Substitutions in a nanobody against a Fis-like protein

The starting design is a 112-residue nanobody that sits against the C-terminal region of a putative Fis-like DNA-binding protein from Gammaproteobacteria. The complexes described here are models, and every binding outcome is a prediction drawn from them, not a measurement.

Target sequence: MTLDASHHQGILDHYVAHEAGREPLRDCVREAVEHYFAQMSDHDISGLYQMVISETEQPLLETVMLQTRGNQSKAAQILGISRSTLRKKLAQYDLD

Starting nanobody: EVQLVESGGGLVQAGGSLRLSCVASGITSSRKILAWYRQPPGNERDWVATIIRRLSEYADSVKGRFTVSRDNAKNTLYLQMNSLEPEDTATYYCWDAWHDIWGQGTLVTVSS

Backbone model:
Amino acid sequence: MTLDASHHQGILDHYVAHEAGREPLRDCVREAVEHYFAQMSDHDISGLYQMVISETEQPLLETVMLQTRGNQSKAAQILGISRSTLRKKLAQYDLD
Amino acid sequence: EVQLVESGGGLVQAGGSLRLSCVASGITSSRKILAWYRQPPGNERDWVATIIRRLSEYADSVKGRFTVSRDNAKNTLYLQMNSLEPEDTATYYCWDAWHDIWGQGTLVTVSS
Repeated sequence: MTLDASHHQGILDHYVAHEAGREPLRDCVREAVEHYFAQMSDHDISGLYQMVISETEQPLLETVMLQTRGNQSKAAQILGISRSTLRKKLAQYDLD
Repeated sequence: EVQLVESGGGLVQAGGSLRLSCVASGITSSRKILAWYRQPPGNERDWVATIIRRLSEYADSVKGRFTVSRDNAKNTLYLQMNSLEPEDTATYYCWDAWHDIWGQGTLVTVSS
């Protein structure tokens, strides 16, 4: 279901409005981070930036590569990054 | 110099099954994004399935009938083809997305 929204990307509105129980990406990240702090209240927390970025970036890359059937040039175009940057990120996540 | 060699093709009657294999040879350290394509006689090469690690996607025409899988220890990609139809007749190729390398192909003929 697409909202008649002058304010948002149609994909984000469709994602939220179309499927019950789903949350915007920003809320999922917030909740996950809040949960980590609650679980680690007395522990030394380090590497949170890298952990959150990698947990988000890896499934993004996997999904776009699946959608493009492995086509790196098309995937890079969709992601808005250069092909060489995409290849570096794929190698980083052992997706090369 | 990585080479891909498909095998397992042949003649099968409609409703039958075949399992294709694609073995990589030569020096390769990673093969995480692999795919199967097929080229029907006289036609362009069509996408069949892609596998990325443990995730896979299939062309609509083969969903539920074909399963892609891999055995990393044997450096082998598989395509299990069930409920074969004459429209599945094609030369089947495996593709390594990272190296942009194709195998030589294995012919599958499905008779009525």

Numbering runs sequentially along each chain, without an antibody scheme. The nanobody's CDR1 loop meets the target's acidic tail, Asp94, Leu95 and Asp96. CDR2 lies along a target helix bearing Glu62, Met65 and Leu66, while CDR3 reaches the target's Gly70, Arg87 and Leu90. Each round modifies the best design so far, the current lead. Substituted residues always belong to the nanobody.

Round one puts arginine in place of Lys32, glutamate in place of Thr50, tyrosine in place of Trp95 and glutamine in place of Trp98. Predicted binding is much weaker. In the lead, Lys32 forms a salt bridge with the target's Asp94, and the tryptophans rest against its Gly70, Arg87 and Leu90. Lost aromatic surface may matter, but the variant cannot be placed reliably, so its own contacts are unknown.

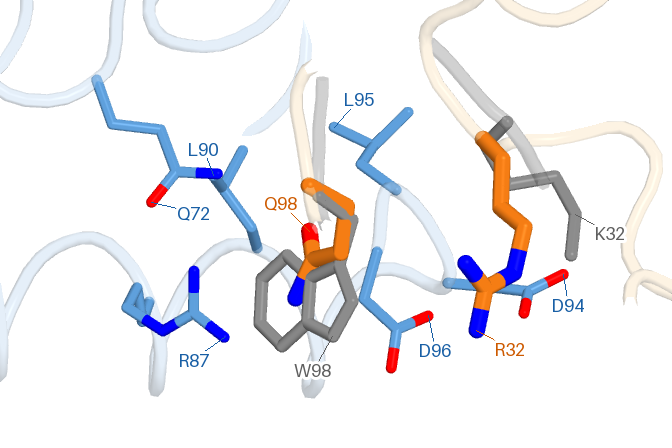
Gln98 and Arg32 overlaid on the lead's pose near target Arg87, Leu90 and Asp94, with old side chains gray, new ones orange and target residues blue. Throughout, dashed lines are the polar contacts of just the one model drawn; the description keeps to bonds found in a majority of the models.

Round two, with arginine in place of Ser30 and glutamine in place of Trp98, is predicted to weaken binding greatly. Ser30 hydrogen-bonds to the target's Asp96, and Trp98 covers its Arg87, Leu90 and Asp96. Glutamine offers no ring to cover that patch, a possible reason why no dependable complex emerges.

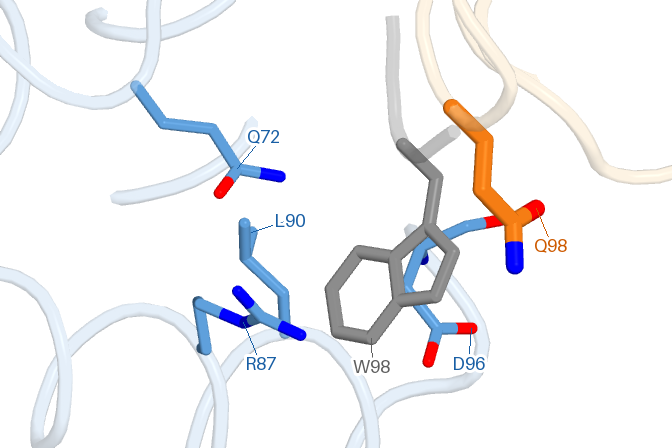
Glutamine in place of Trp98, beside target Arg87, Leu90 and Asp96.

Round three introduces asparagine in place of Thr50 and serine in place of Trp95, and is far inferior by the score. Thr50 lies against the target's Leu66 and Arg69, and Trp95 against Gly70. Glycine leaves backbone exposed for a flat ring to cover, which serine could hardly do, though the variant's placement is too uncertain to tell.

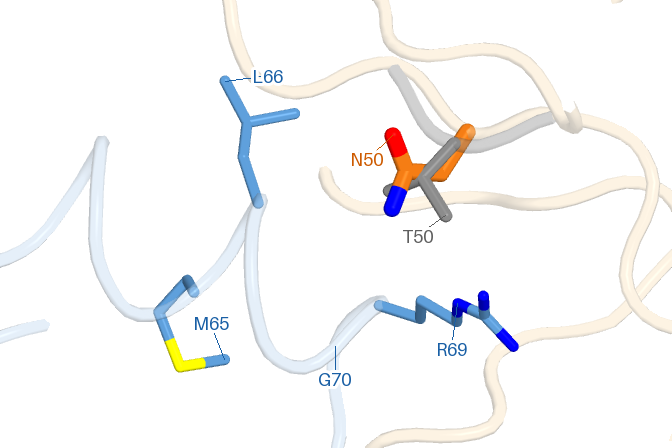
Asn50 overlaid on the lead's pose near target Leu66 and Arg69.

In round four, phenylalanine in place of Leu55 and aspartate in place of Ser56 are together predicted to weaken binding. Leu55 leans on the target's Glu62, while Ser56 only grazes Leu66. Extra bulk or a negative charge near Glu62 could be responsible, but the modeled position is unreliable.

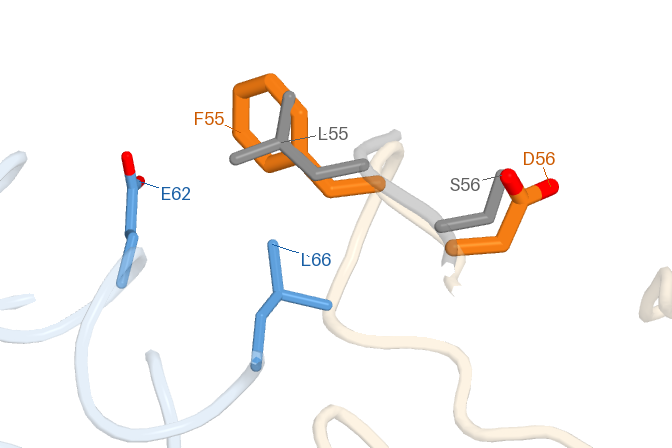
Phe55 and Asp56 beside target Glu62 and Leu66.

Round five combines arginine in place of Ser30, proline in place of Thr50, leucine in place of Ile52 and glutamine in place of Ser56. The set is predicted to be very damaging and yields no clear binding geometry. Ile52 normally meets the target's nonpolar Met65 and Leu66. Leucine branches differently, and proline may distort the strand leading into CDR2.

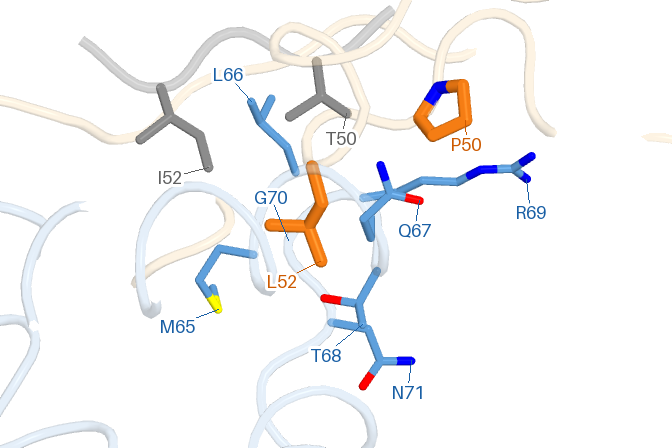
Leu52 and Pro50 overlaid on the lead's pose near target Met65, Leu66 and Arg69.

With arginine in place of Lys32 and asparagine in place of Trp98, round six has much weaker predicted binding and no settled orientation. Arginine keeps the charge that pairs with the target's Asp94, whereas asparagine gives up the ring over Leu90. The latter is the larger chemical change, though neither is tested alone.

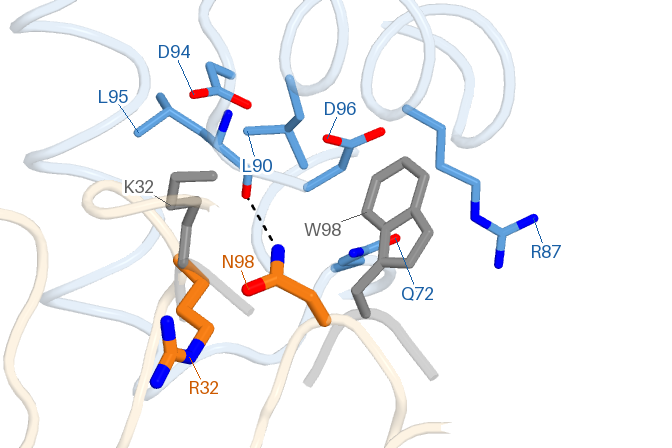
Asn98 and Arg32 beside target Arg87, Leu90 and Asp94.

Round seven puts glutamine in place of Thr50 and tyrosine in place of Ser56, and is markedly inferior by the score. Both enlarge small residues beside the target's Leu66. Crowding is plausible, but there is no trustworthy complex in which to check it.

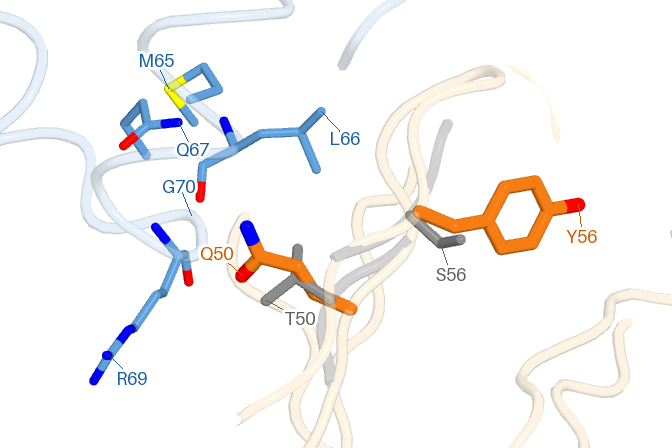
Gln50 and Tyr56 overlaid on the lead's pose near target Leu66 and Arg69.

Round eight, phenylalanine in place of Lys32 with tyrosine in place of Trp98, is predicted to weaken binding sharply. Phenylalanine cannot form the salt bridge to the target's Asp94, and tyrosine offers Leu90 a smaller ring. The variant's position is unresolved, as is each substitution's share of the loss.

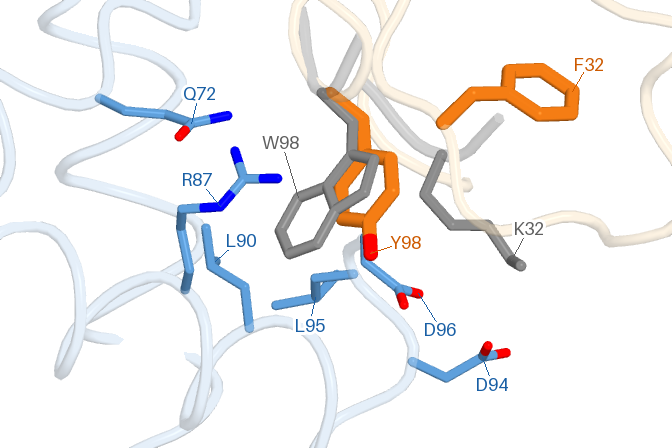
Tyr98 and Phe32 overlaid on the lead's pose near target Arg87, Leu90 and Asp94.

Round nine brings methionine in place of Ser30, histidine in place of Arg31, and glutamate in place of both Lys32 and Arg53. Predicted binding is far weaker, with no convincing placement. Lys32 and Arg53 both form salt bridges with the target's Asp94, so reversing their charges probably turns attraction into repulsion.

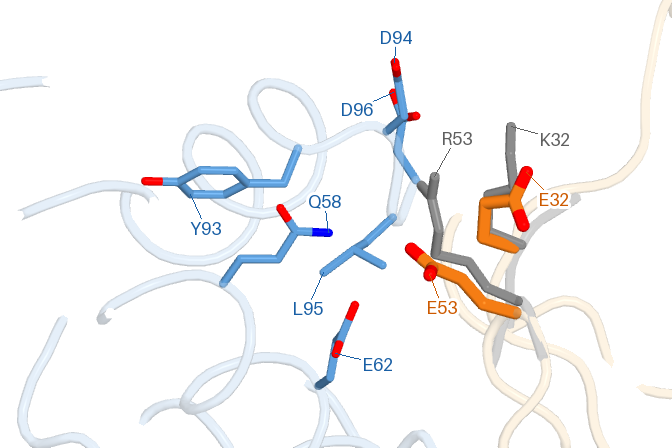
Glu53 and Glu32 beside target Glu62, Asp94 and Asp96.

In round ten, threonine in place of Ser56 is predicted to be tolerated, scoring about the same. Either residue merely brushes the target's Leu66, so the added methyl group has little to do. The starting design remains the lead.

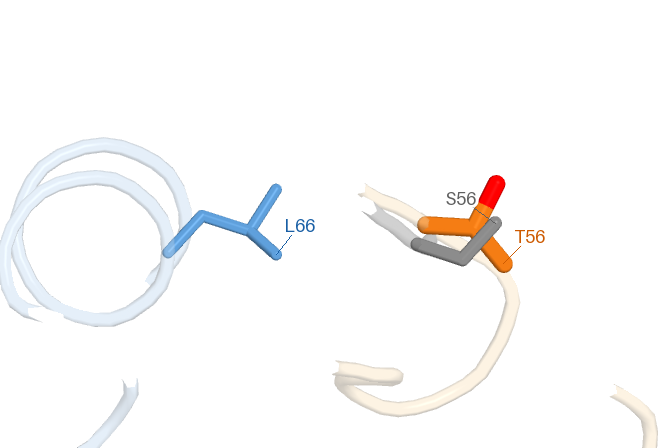
Threonine in place of Ser56, beside target Leu66.

Round eleven tries threonine in place of Arg31, arginine in place of Lys32, aspartate in place of Thr50 and valine in place of Ile52. The combination is predicted to be highly damaging and has no well-defined fit. It removes a positive charge near the target's Asp96, adds a negative one beside Leu66 and trims the side chain against Met65. These effects cannot be separated.

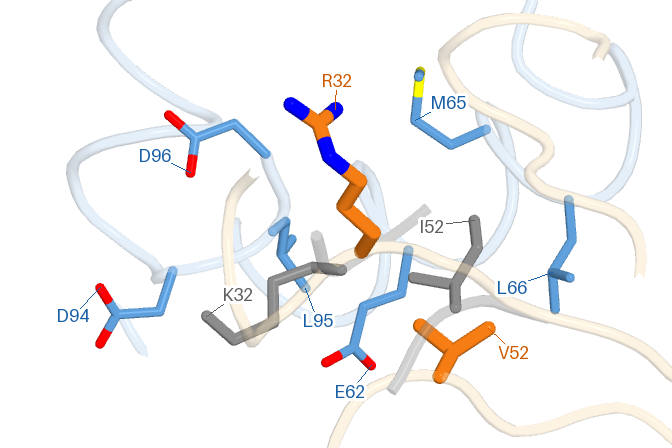
Arg32 and Val52 beside target Met65, Leu66 and Asp94.

Round twelve, with histidine in place of Ser30 and tyrosine in place of Thr50, is far inferior by the score. A large ring may not fit where threonine meets the target's Leu66 and Arg69, although the model leaves the variant's location in doubt.

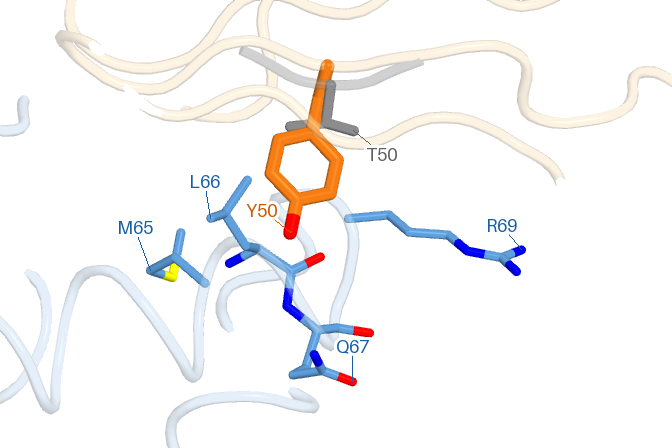
Tyr50 overlaid on the lead's pose near target Leu66 and Arg69.

Round thirteen puts aspartate in place of Ser30, glutamate in place of Ile33, and leucine in place of both Lys32 and Trp98. Predicted binding is much weaker. No reliable complex results, but the chemistry looks unfavorable: an acid would face the target's Asp96, another would replace the nonpolar contact with Met65, and Lys32's salt bridge would disappear.

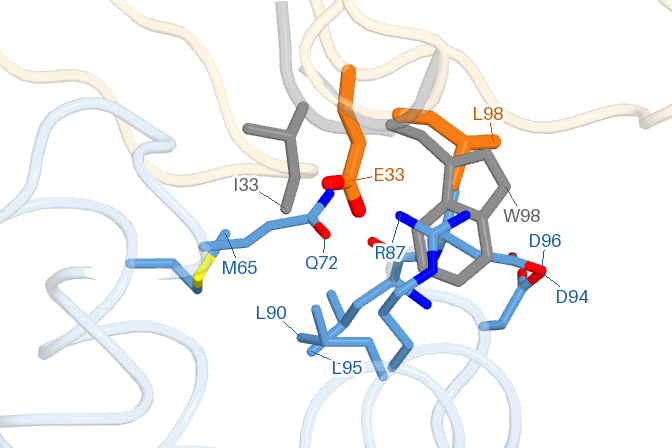
Leu98 and Glu33 overlaid on the lead's pose near target Met65, Arg87 and Leu90.

In round fourteen, lysine in place of Ser30 is predicted to strengthen binding, and the variant becomes the current lead. The contacts do not readily explain this. Serine's hydrogen bonds to the target's Asp96 give way to a glancing touch, and the nanobody's Thr50 and Glu57 lose their packing on Leu66. Added positive charge near the acidic tail may help, and neighboring Arg31 now forms a salt bridge with Asp96. Arginine at position 30 appeared only with other substitutions, so those losses do not contradict this idea.

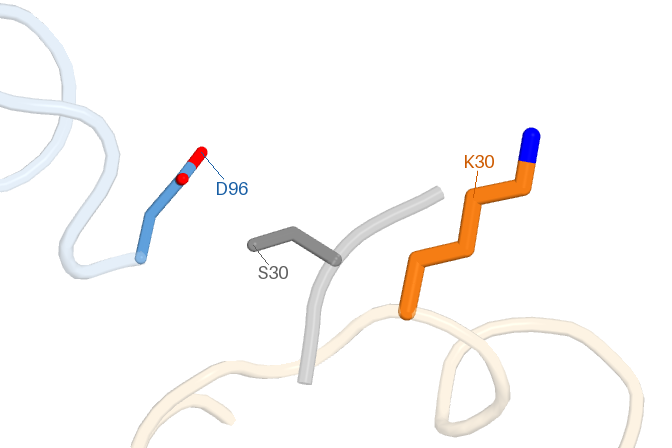
Lysine in place of Ser30, beside target Asp96.

Round fifteen adds asparagine in place of Arg31 and proline in place of Lys32. The pair is predicted to be advantageous and is carried forward. Their salt bridges to the target's Asp96 and Asp94 vanish, Pro32 makes only faint contact, and the nanobody's Leu55 loosens against Glu62 and Leu66. In exchange, Asn31 hydrogen-bonds to the backbone of Asp94, and the nanobody's Ser29 gains hydrogen bonds to Asp94 and Asp96. Proline may stiffen CDR1 in a shape suited to these bonds. Lys32's salt bridge is evidently dispensable in this setting.

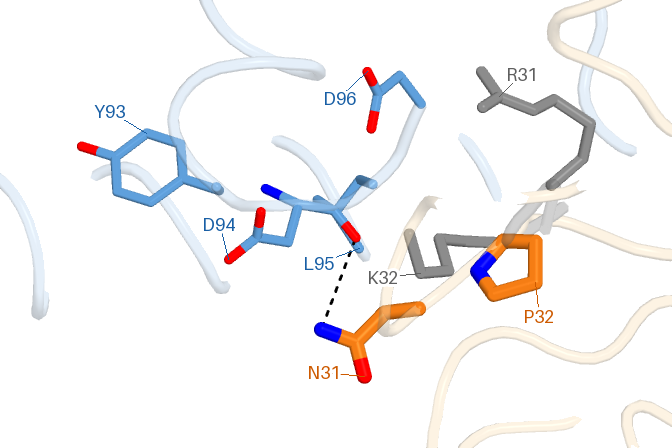
Pro32 and Asn31 beside target Asp94, Leu95 and Asp96.

Round sixteen uses leucine in place of Ile33, threonine in place of Ile52, phenylalanine in place of Leu55 and tyrosine in place of Trp98. It is far inferior to the current lead by the score and cannot be positioned with confidence. Both isoleucines touch the target's Met65, so reshaping one and making the other polar may spoil that nonpolar contact.

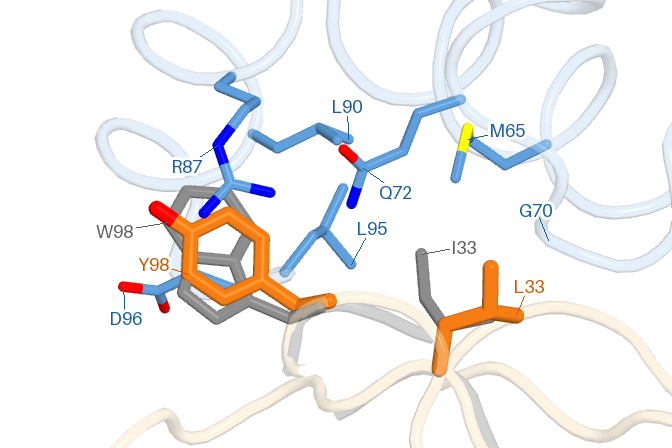
Tyr98 and Leu33 overlaid on the lead's pose near target Met65, Arg87 and Leu90.

Round seventeen puts valine in place of Ile52, threonine in place of Ser56, aspartate in place of Glu57 and tyrosine in place of Trp98. Predicted binding is stronger, and all four are kept. Val52 retains the contacts with the target's Glu62, Met65 and Leu66, Asp57 still meets Leu66, and Thr56 stays peripheral. Tyr98 preserves tryptophan's packing and backbone hydrogen bond to Arg87, and adds one to Gln72. Elsewhere, the nanobody's Ile33 gains contact with Leu95 and Arg53 with Glu62, while Ser29 and Asn31 each lose a hydrogen bond. No single substitution can take the credit, but the earlier losses involving Tyr98 or Val52 probably depended on the surrounding sequence.

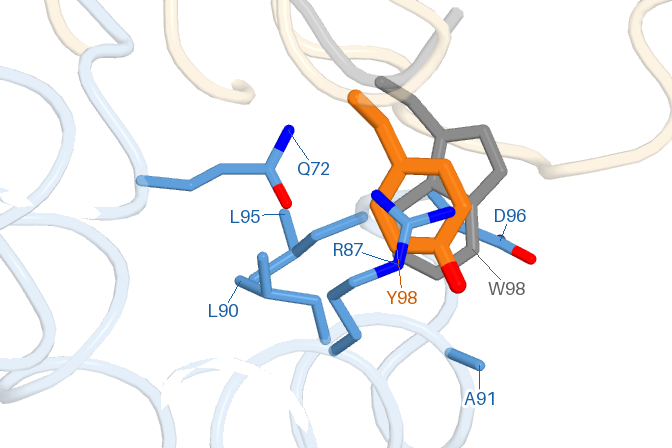
Tyrosine in place of Trp98, beside target Gln72, Arg87 and Leu90.

This design is the best overall, far superior to the start by the score and with a confidently modeled interface.

Final nanobody: EVQLVESGGGLVQAGGSLRLSCVASGITSKNPILAWYRQPPGNERDWVATIVRRLTDYADSVKGRFTVSRDNAKNTLYLQMNSLEPEDTATYYCWDAYHDIWGQGTLVTVSS

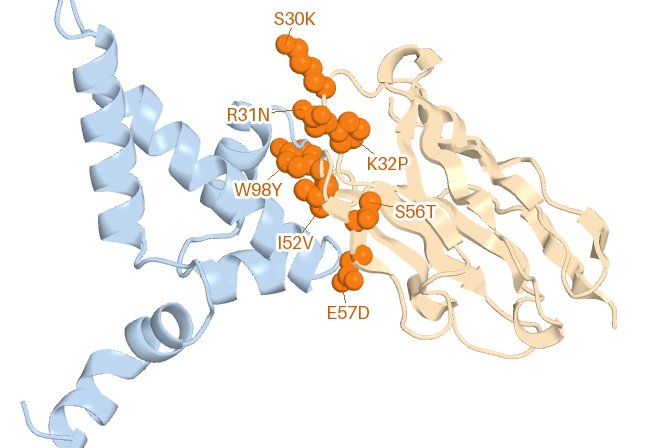
The final complex, with the target pale blue, the nanobody pale orange and side chains that differ from the start as orange spheres.

The predictions favor a binder that covers three areas of this target. Along its helix, Met65 and Leu66 suit compact, largely nonpolar side chains at nanobody positions 33, 50, 52 and 55, with Arg53 forming a salt bridge to Glu62. Around the target's Arg69, Gly70, Arg87 and Leu90, aromatic rings are favored: Trp47, Trp95 and tyrosine or tryptophan at 98. At the acidic tail, the preferred CDR1 offers hydrogen bonds from Ser29 and Asn31, with Lys30 and Pro32 alongside.

The predictions argue against acidic residues facing that tail, polar replacements at 33 or 52, and loss of the ring at 98, and every variant that replaced Thr50 scored far lower. These cautions all come from combined substitutions, so they are less certain for any one position.